# Mutating a minibinder against a TetR family regulator

The target is a TetR family transcriptional regulator from Cellvibrionales.

Target sequence: MTTIKKTYHHGDLRRSLLDEAVEMIDELGFEGISMRKLADRVGVSRTALYHHFDSKQALLCAVAEDGFIHYTEILGRVARLSSGCHELRMRAYVAAYIDFAMEHSAYYDLMFGREIWKQAAASDSLKEVSYAAFKGFVKTVEQWQREGVLPMTADALRYSQVVWACLHGLSRLLIDGIYVDRGAREGMIDMATQILIQNLGKD

Starting minibinder: DSEDDLSPKDKALLAIYKAMFTIIVGATDKYGDDADELEDEVFEFIFGTMKGNPLLKKMFFKFMDAWAAENQ

Co-folded model of the target and the binder:
Amino acid sequence: MTTIKKTYHHGDLRRSLLDEAVEMIDELGFEGISMRKLADRVGVSRTALYHHFDSKQALLCAVAEDGFIHYTEILGRVARLSSGCHELRMRAYVAAYIDFAMEHSAYYDLMFGREIWKQAAASDSLKEVSYAAFKGFVKTVEQWQREGVLPMTADALRYSQVVWACLHGLSRLLIDGIYVDRGAREGMIDMATQILIQNLGKD
Amino acid sequence: DSEDDLSPKDKALLAIYKAMFTIIVGATDKYGDDADELEDEVFEFIFGTMKGNPLLKKMFFKFMDAWAAENQ
């Protein structure tokens, strides 16, 4: 067990609470996190915690929101890379998506999980940030279509929705440990790239 | 602002919330992990039912802050 010490940054308790919540979810799962344990691990009172988050649900929504912000920053940077051929650019994006999902699975599980979305428990702020992330993805797909990286379609929105669903589905299966083959991650990245750029059968 | 500024209904709610807080915090301090989920549910109920009522929320926070100072 890593020694838990006061991680409270002066004047930024909210940030410390969010970071520690992610650590706790990674260690204990959603069932193992509680507002009391979180306050204890950060070294603050329950009262101080509740001044920032008035429920476990509000805390989880804030973590998910933070996840979408990081996700958008990382994938936006990769999407703006202009070097390399179409295949290398699309592969970099597919890899970055899957890498984010696997390396930050606590964030990913909250961002797309039943705990927040199925019960209509998502905060207005989370809904706004998640919608902005999807709109940004649609704009990225449209730009790639204009550049010839992805095929032109009559309905770019529906195309984008399906592309995202495919990336999500691959990521979900990898996170869940369905594929035990050592080459599965790289193989799926390669194949998803070929499908998206419509390079099947070409070598 | 004071508790006297609350409506009669909100004064009754505040009294109920104070009792719920005291009971559940005492229970989780005694039983630990076995009561943690229940505490989370109780606080979600309290803050959920005071939504849109900033004076009631302010008075409840004053109570919690005072409690924390007394019960370090």

All structures and binding outcomes here are a computer model's predictions, not measurements.

Round 1. E39Q leaves predicted affinity about the same. In the binder's second helix, E39 lies against target R46 and forms a salt bridge with it, whereas Q39 makes a hydrogen bond to that arginine. Glutamine has the reach of glutamate without the charge, so a neutral polar partner seems sufficient here. The starting design remains the incumbent, the best design so far and the basis for the next mutation.

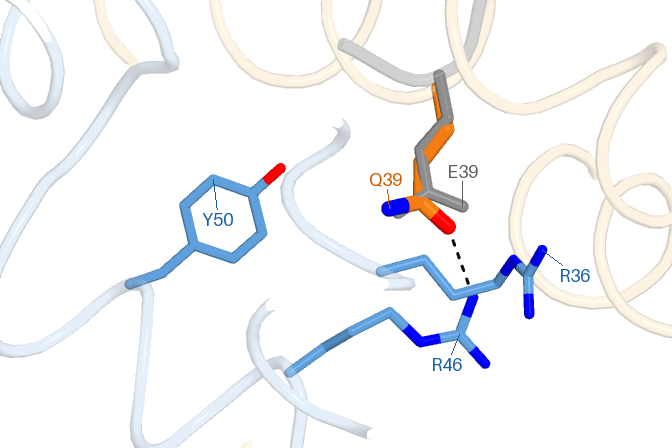
E39Q with target R36, R46 and Y50, showing the old side chain in gray, the new one in orange and target residues in blue. Only one of the repeated predictions is pictured each time, with dashes for its possible hydrogen bonds; the discussion ignores those that don't recur across predictions.

Round 2. E41K comes out ahead in the prediction. This position in helix 2 makes no stable contact with the target as either glutamate or lysine, so contacts do not explain the gain. One possibility is that a positive charge eases repulsion within a very acidic stretch of the binder. E41K is carried forward.

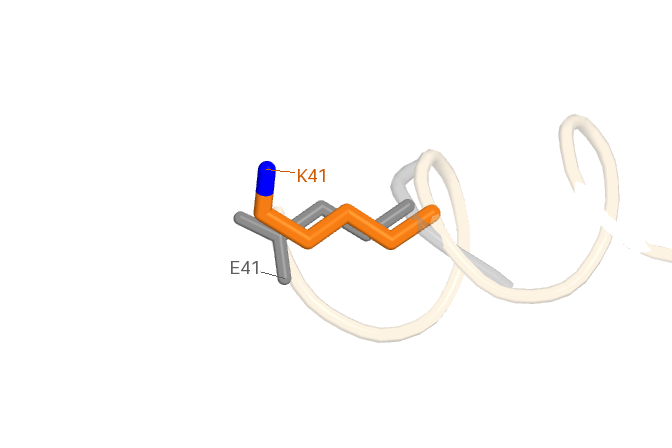
E41K, with no target residue near enough to be drawn.

Round 3. With G32E+D36R, the modelled interaction gets much weaker. Binder loop residue G32 grazes target R36, while E32 finds no lasting partner. In helix 2, D36 hydrogen-bonds to target S34 and forms a salt bridge with target R36. The arginine replacing it still rests on S34 but brings a positive charge close to target K37, and binder D33 loses its salt bridges to target R36 and K37. Charge repulsion is a likely cause, though the two mutations are not separated. Both are dropped.

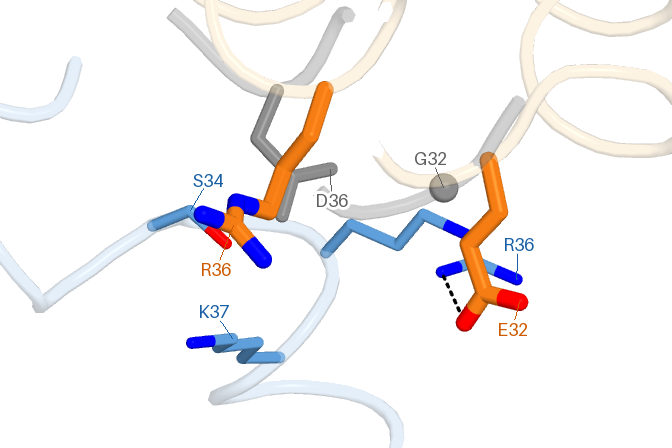
G32E+D36R with target S34, R36 and K37.

Round 4. T28S is predicted to be harmless but brings no gain. In the incumbent, T28 of helix 1 leans on target R36; serine, one methyl group smaller, only brushes R36 and R46. Binder D40 also trades its contact with target S34 for one with K56. The methyl group appears to matter little, and the incumbent stays.

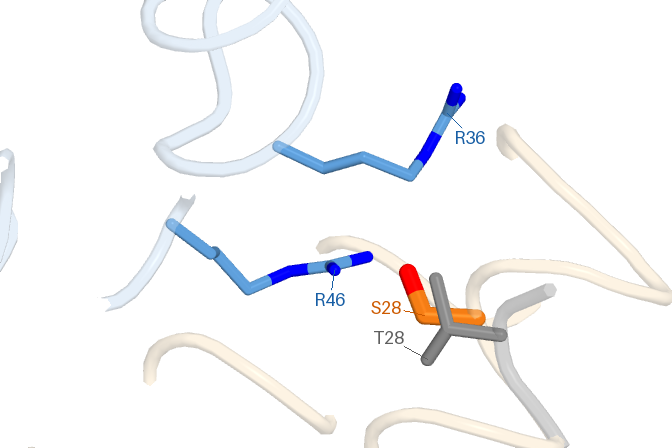
T28S beside target R36 and R46.

Round 5. Predicted affinity is lower for D33S+D36T. Together, these helix 2 aspartates form salt bridges with target R36 and K37 and a hydrogen bond with S34. Afterward, binder S33 hardly reaches K37, and T36 simply rests against target R36. Small hydroxyl side chains seem a poor substitute for negative charge at this basic patch, and the aspartates are retained.

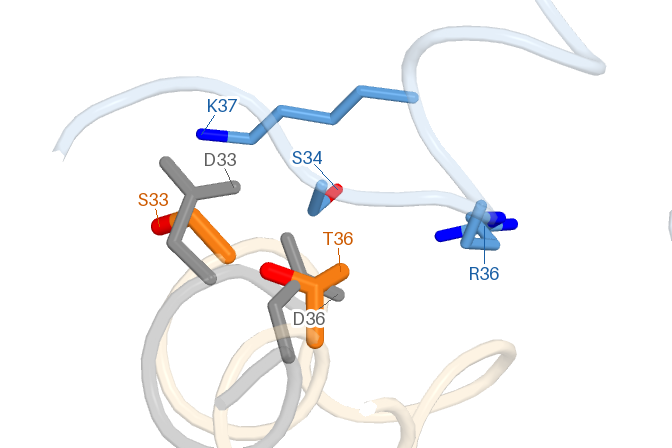
D33S+D36T with target S34, R36 and K37.

Round 6. F43K+D65L falls far behind in the prediction. The incumbent sets F43 of helix 2 against target Y50, and D65 of helix 3 hydrogen-bonds to target H51. The variant cannot be placed reliably on the target, so its contacts are unknown. Putting a charged lysine where two aromatic rings met could be costly, but either mutation may be responsible. Neither is kept.

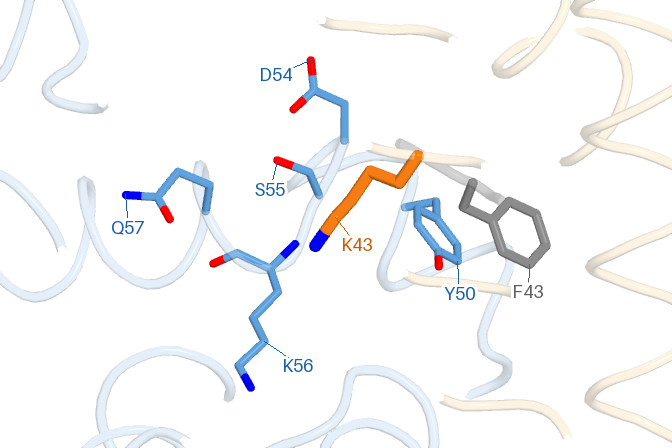
F43K with target Y50, D54, S55, K56 and Q57.

Round 7. D36E+D65E weakens the modelled interaction. Each acid grows by one methylene group. Binder E36 keeps the bonds to target S34 and R36 and adds a salt bridge to K37, while E65 loses the hydrogen bond to target H51 and only skims T47. That loss, or the cost of ordering longer side chains, may outweigh the added bridge. The incumbent stands.

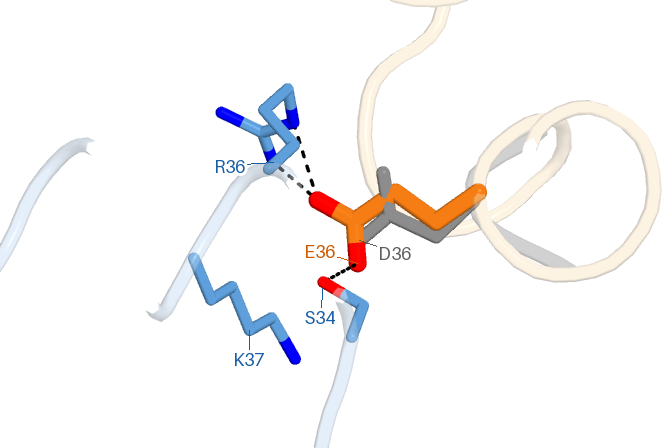
D36E alongside target S34, R36 and K37.

Round 8. Y31V+F63D is predicted to be helpful. Neither position 31 in helix 1 nor position 63 in helix 3 holds a contact with the target, before or after. The changes appear elsewhere: binder F21 now meets target Y50, E39 hydrogen-bonds to Y50, and D40 leaves target S34 and M35 for K56. Replacing the aromatic side chains may let the helices settle differently against the target. The pair enters the incumbent, with no way to divide the credit.

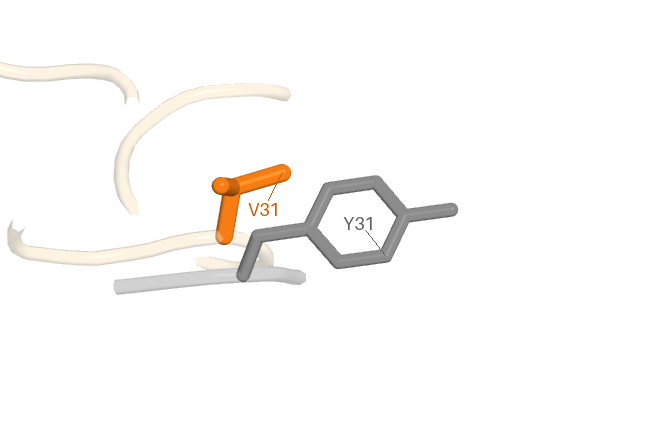
Y31V, with no target residue within drawing distance.

Round 9. D65E on its own finishes level with the incumbent in the prediction. Binder D65 touches target H51 and hydrogen-bonds to it; E65 keeps the bond and lies against T47. Either acid seems acceptable, which points toward D36E as the liability in round 7, although the background has since changed. The mutation is not adopted.

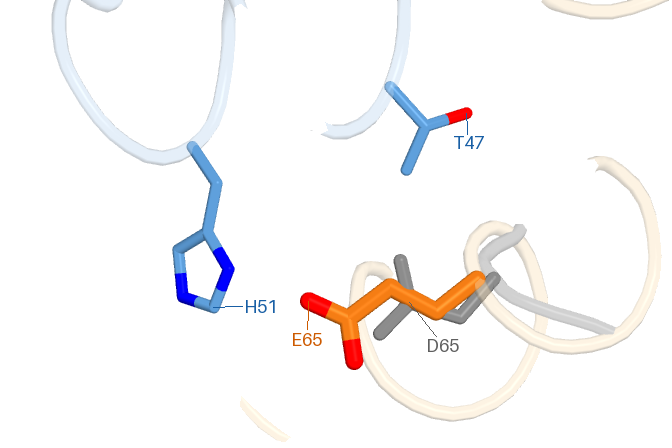
D65E with target T47 and H51.

Round 10. The modelled interaction gets stronger with F43T+D65Y. Threonine at binder position 43 still touches target Y50, despite its smaller size. Y65 preserves the contact and hydrogen bond with target H51 and also spreads over T47 and A48. Elsewhere, binder F21 gains a contact with target R46, and Q72 loses one with target S45. A smaller residue beside Y50 and a broader one beside H51 may improve the fit, but neither effect is isolated. Both mutations are carried forward.

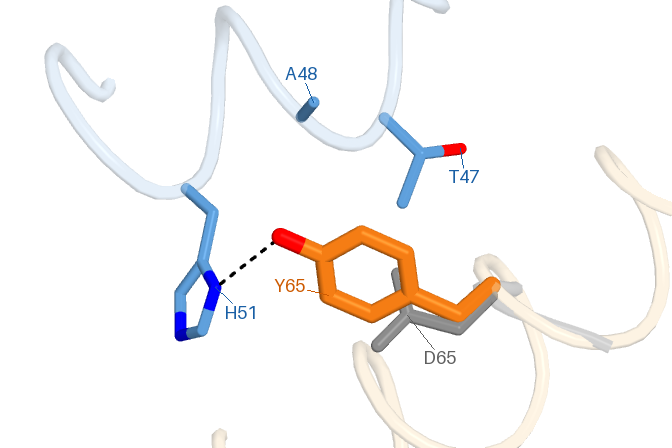
D65Y with target T47, A48 and H51.

Round 11. T22P sharply lowers predicted affinity. Neither residue at this helix 1 position engages the target steadily, yet the neighboring F21 loses its contacts with target R46, T47 and Y50, while binder E39 picks up packing against R46. Proline lacks the backbone amide hydrogen that a helix relies on, so it probably distorts the segment that presents F21. The incumbent keeps T22.

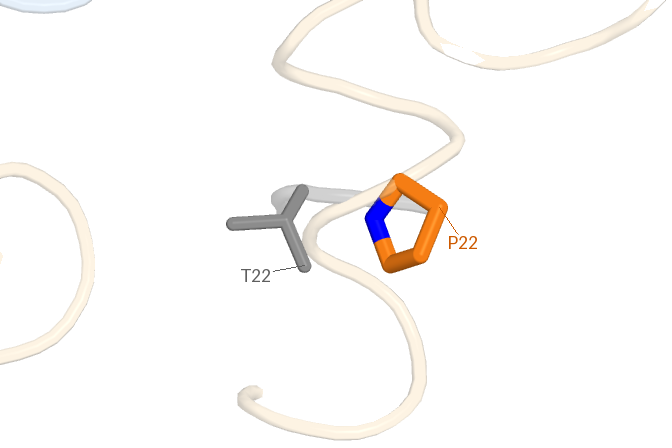
T22P, with no target residue close enough to appear.

Round 12. T28D+F61M is predicted to be very harmful. Binder T28 hydrogen-bonds to target R46 in the incumbent, but D28 makes no stable contact despite its complementary charge. In helix 3, F61 touches target T47, Y50 and H51, whereas M61 misses Y50. Binder D29 also loses its salt bridge to R46, and F21 parts from R46 and T47. New contacts from binder V25, D36 and D40 apparently cannot offset the disruption around R46 and Y50. The pair is discarded.

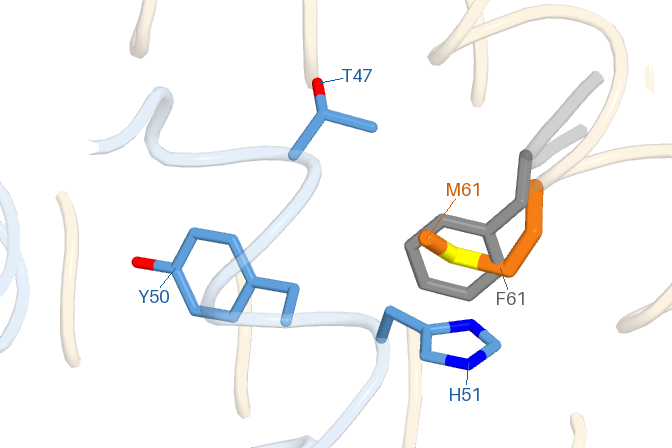
F61M with target T47, Y50 and H51.

Round 13. K57R makes little difference to predicted affinity. Lysine and arginine at this helix 3 position both form a salt bridge with target D54, and arginine adds a hydrogen bond to the backbone of target H51. The shared positive charge may be what counts, since the extra bond brings no evident benefit. K57 stays.

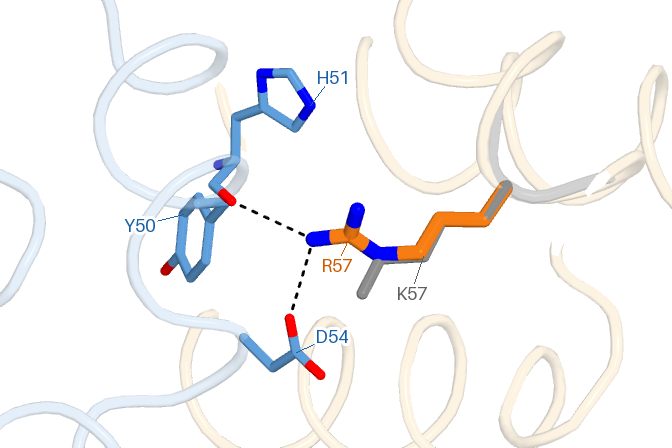
K57R near target Y50, H51 and D54.

Round 14. F21Y+T28V comes out behind in the prediction. Binder F21 nestles against target R46, T47 and Y50. Tyrosine keeps the Y50 contact and hydrogen-bonds to T47, including its backbone, but no longer lies on R46. V28, lacking a hydroxyl, gives up the hydrogen bond to R46 and only grazes target R36 and R46. The binder backbone gains a bond from V25 to R46 and loses one from M64 to T47. The new polar contacts may merely displace existing ones, and the incumbent is unchanged.

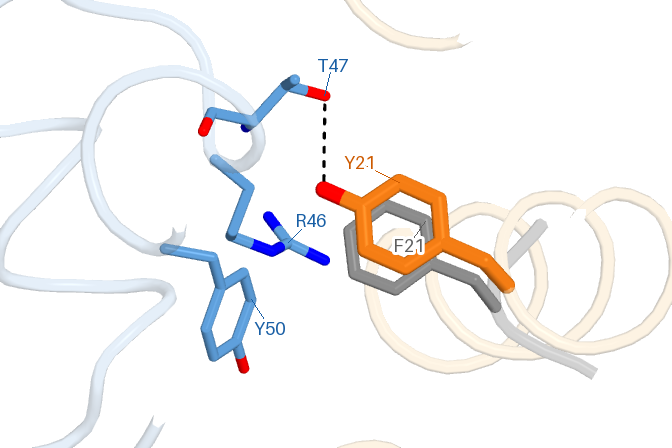
F21Y with target R46, T47 and Y50.

Round 15. Predicted affinity drops with F61L+Y65M. Both mutations remove rings from helix 3. L61 retains target H51 but loses T47 and Y50, while M65 retains T47 and A48 but loses H51. Binder T43 gains a hydrogen bond to Y50 as E39 stops packing against it. The aliphatic replacements seem to cover this target helix less well, and both are rejected.

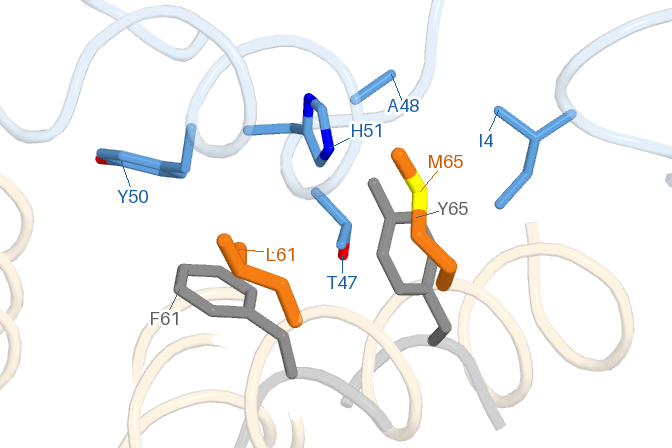
F61L+Y65M with target I4, T47, A48, Y50 and H51.

Round 16. K57V+A68K makes the modelled interaction far weaker. In the incumbent's third helix, K57 pairs with target D54, and A68 sits at the edge of contact with target S45 and T47. The variant has no dependable bound arrangement from which to read contacts. Valine cannot form the salt bridge, and lysine may be too large for position 68, but both explanations are conjecture. The incumbent holds.

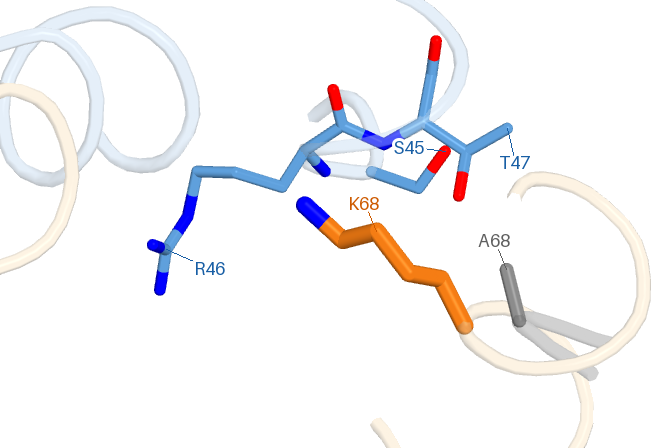
A68K with target S45, R46 and T47, the variant overlaid on the earlier design's pose.

Round 17. Y65T is roughly neutral in the prediction. Binder Y65 covers target T47, A48 and H51 and hydrogen-bonds to H51, whereas threonine scarcely reaches T47. The contacts do not explain why this costs so little. The result cautions against crediting tyrosine alone for round 10, and suggests that F61L mattered more in round 15. Y65 remains in the incumbent.

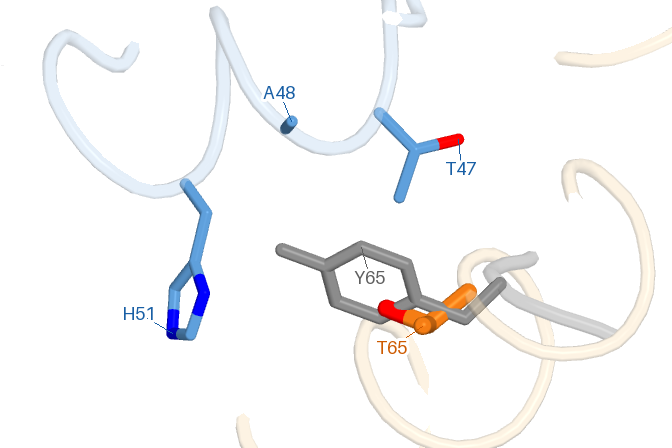
Y65T beside target T47, A48 and H51.

Round 18. For D36L+E39N, predicted affinity is much lower. Binder D36 bonds to target S34 and R36, while E39 forms a salt bridge with target R46 and a hydrogen bond with Y50. Neither replacement keeps a stable contact, plausibly because leucine is nonpolar and asparagine is short and neutral. The bonds from binder D33 to target R36 and from binder T28 to R46 also disappear, and new packing by T28, D33 and D40 does not compensate. The pair is dropped.

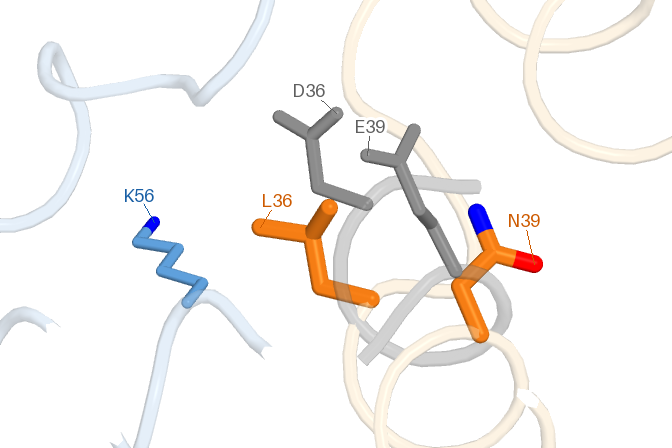
D36L+E39N with target K56, the old binder overlaid on the new pose.

The best design overall is the incumbent from round 10, which carries Y31V+E41K+F43T+F63D+D65Y. Its predicted affinity is far higher than that of the starting design, and its interface is modelled with confidence.

Final sequence: DSEDDLSPKDKALLAIYKAMFTIIVGATDKVGDDADELEDKVTEFIFGTMKGNPLLKKMFFKDMYAWAAENQ

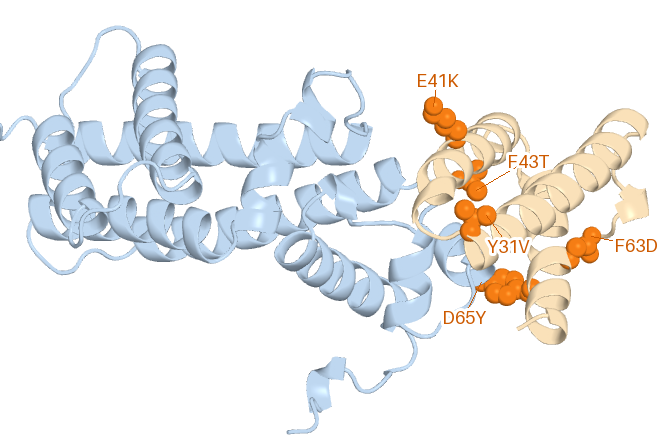
The final complex, with the target in pale blue, the binder in pale orange and side chains that differ from the start as orange spheres.

The predictions favor a binder that meets the target's basic residues with acids. Aspartates at binder positions 33 and 36 suit the patch of target S34, R36 and K37. Target R46 is held by binder V25, D29, a small hydroxyl residue at 28, and a long polar residue at 39, where glutamine matched glutamate in the starting design. Lysine or arginine at binder position 57 complements target D54.

Around target T47, Y50 and H51, the predictions favor phenylalanine at binder positions 21 and 61, supported by binder T43, F47 and M64. Position 65 is more forgiving than its contacts suggest. Residues without direct contacts also matter, since binder K41 and the V31 and D63 pair both bring predicted gains.

The changes to avoid are proline in helix 1 and, judging from paired mutations, removing or reversing the negative charges facing target R36 and K37, losing the ring at binder position 61, and placing lysine at 43 or 68. An added hydrogen bond or salt bridge does not by itself ensure higher predicted affinity.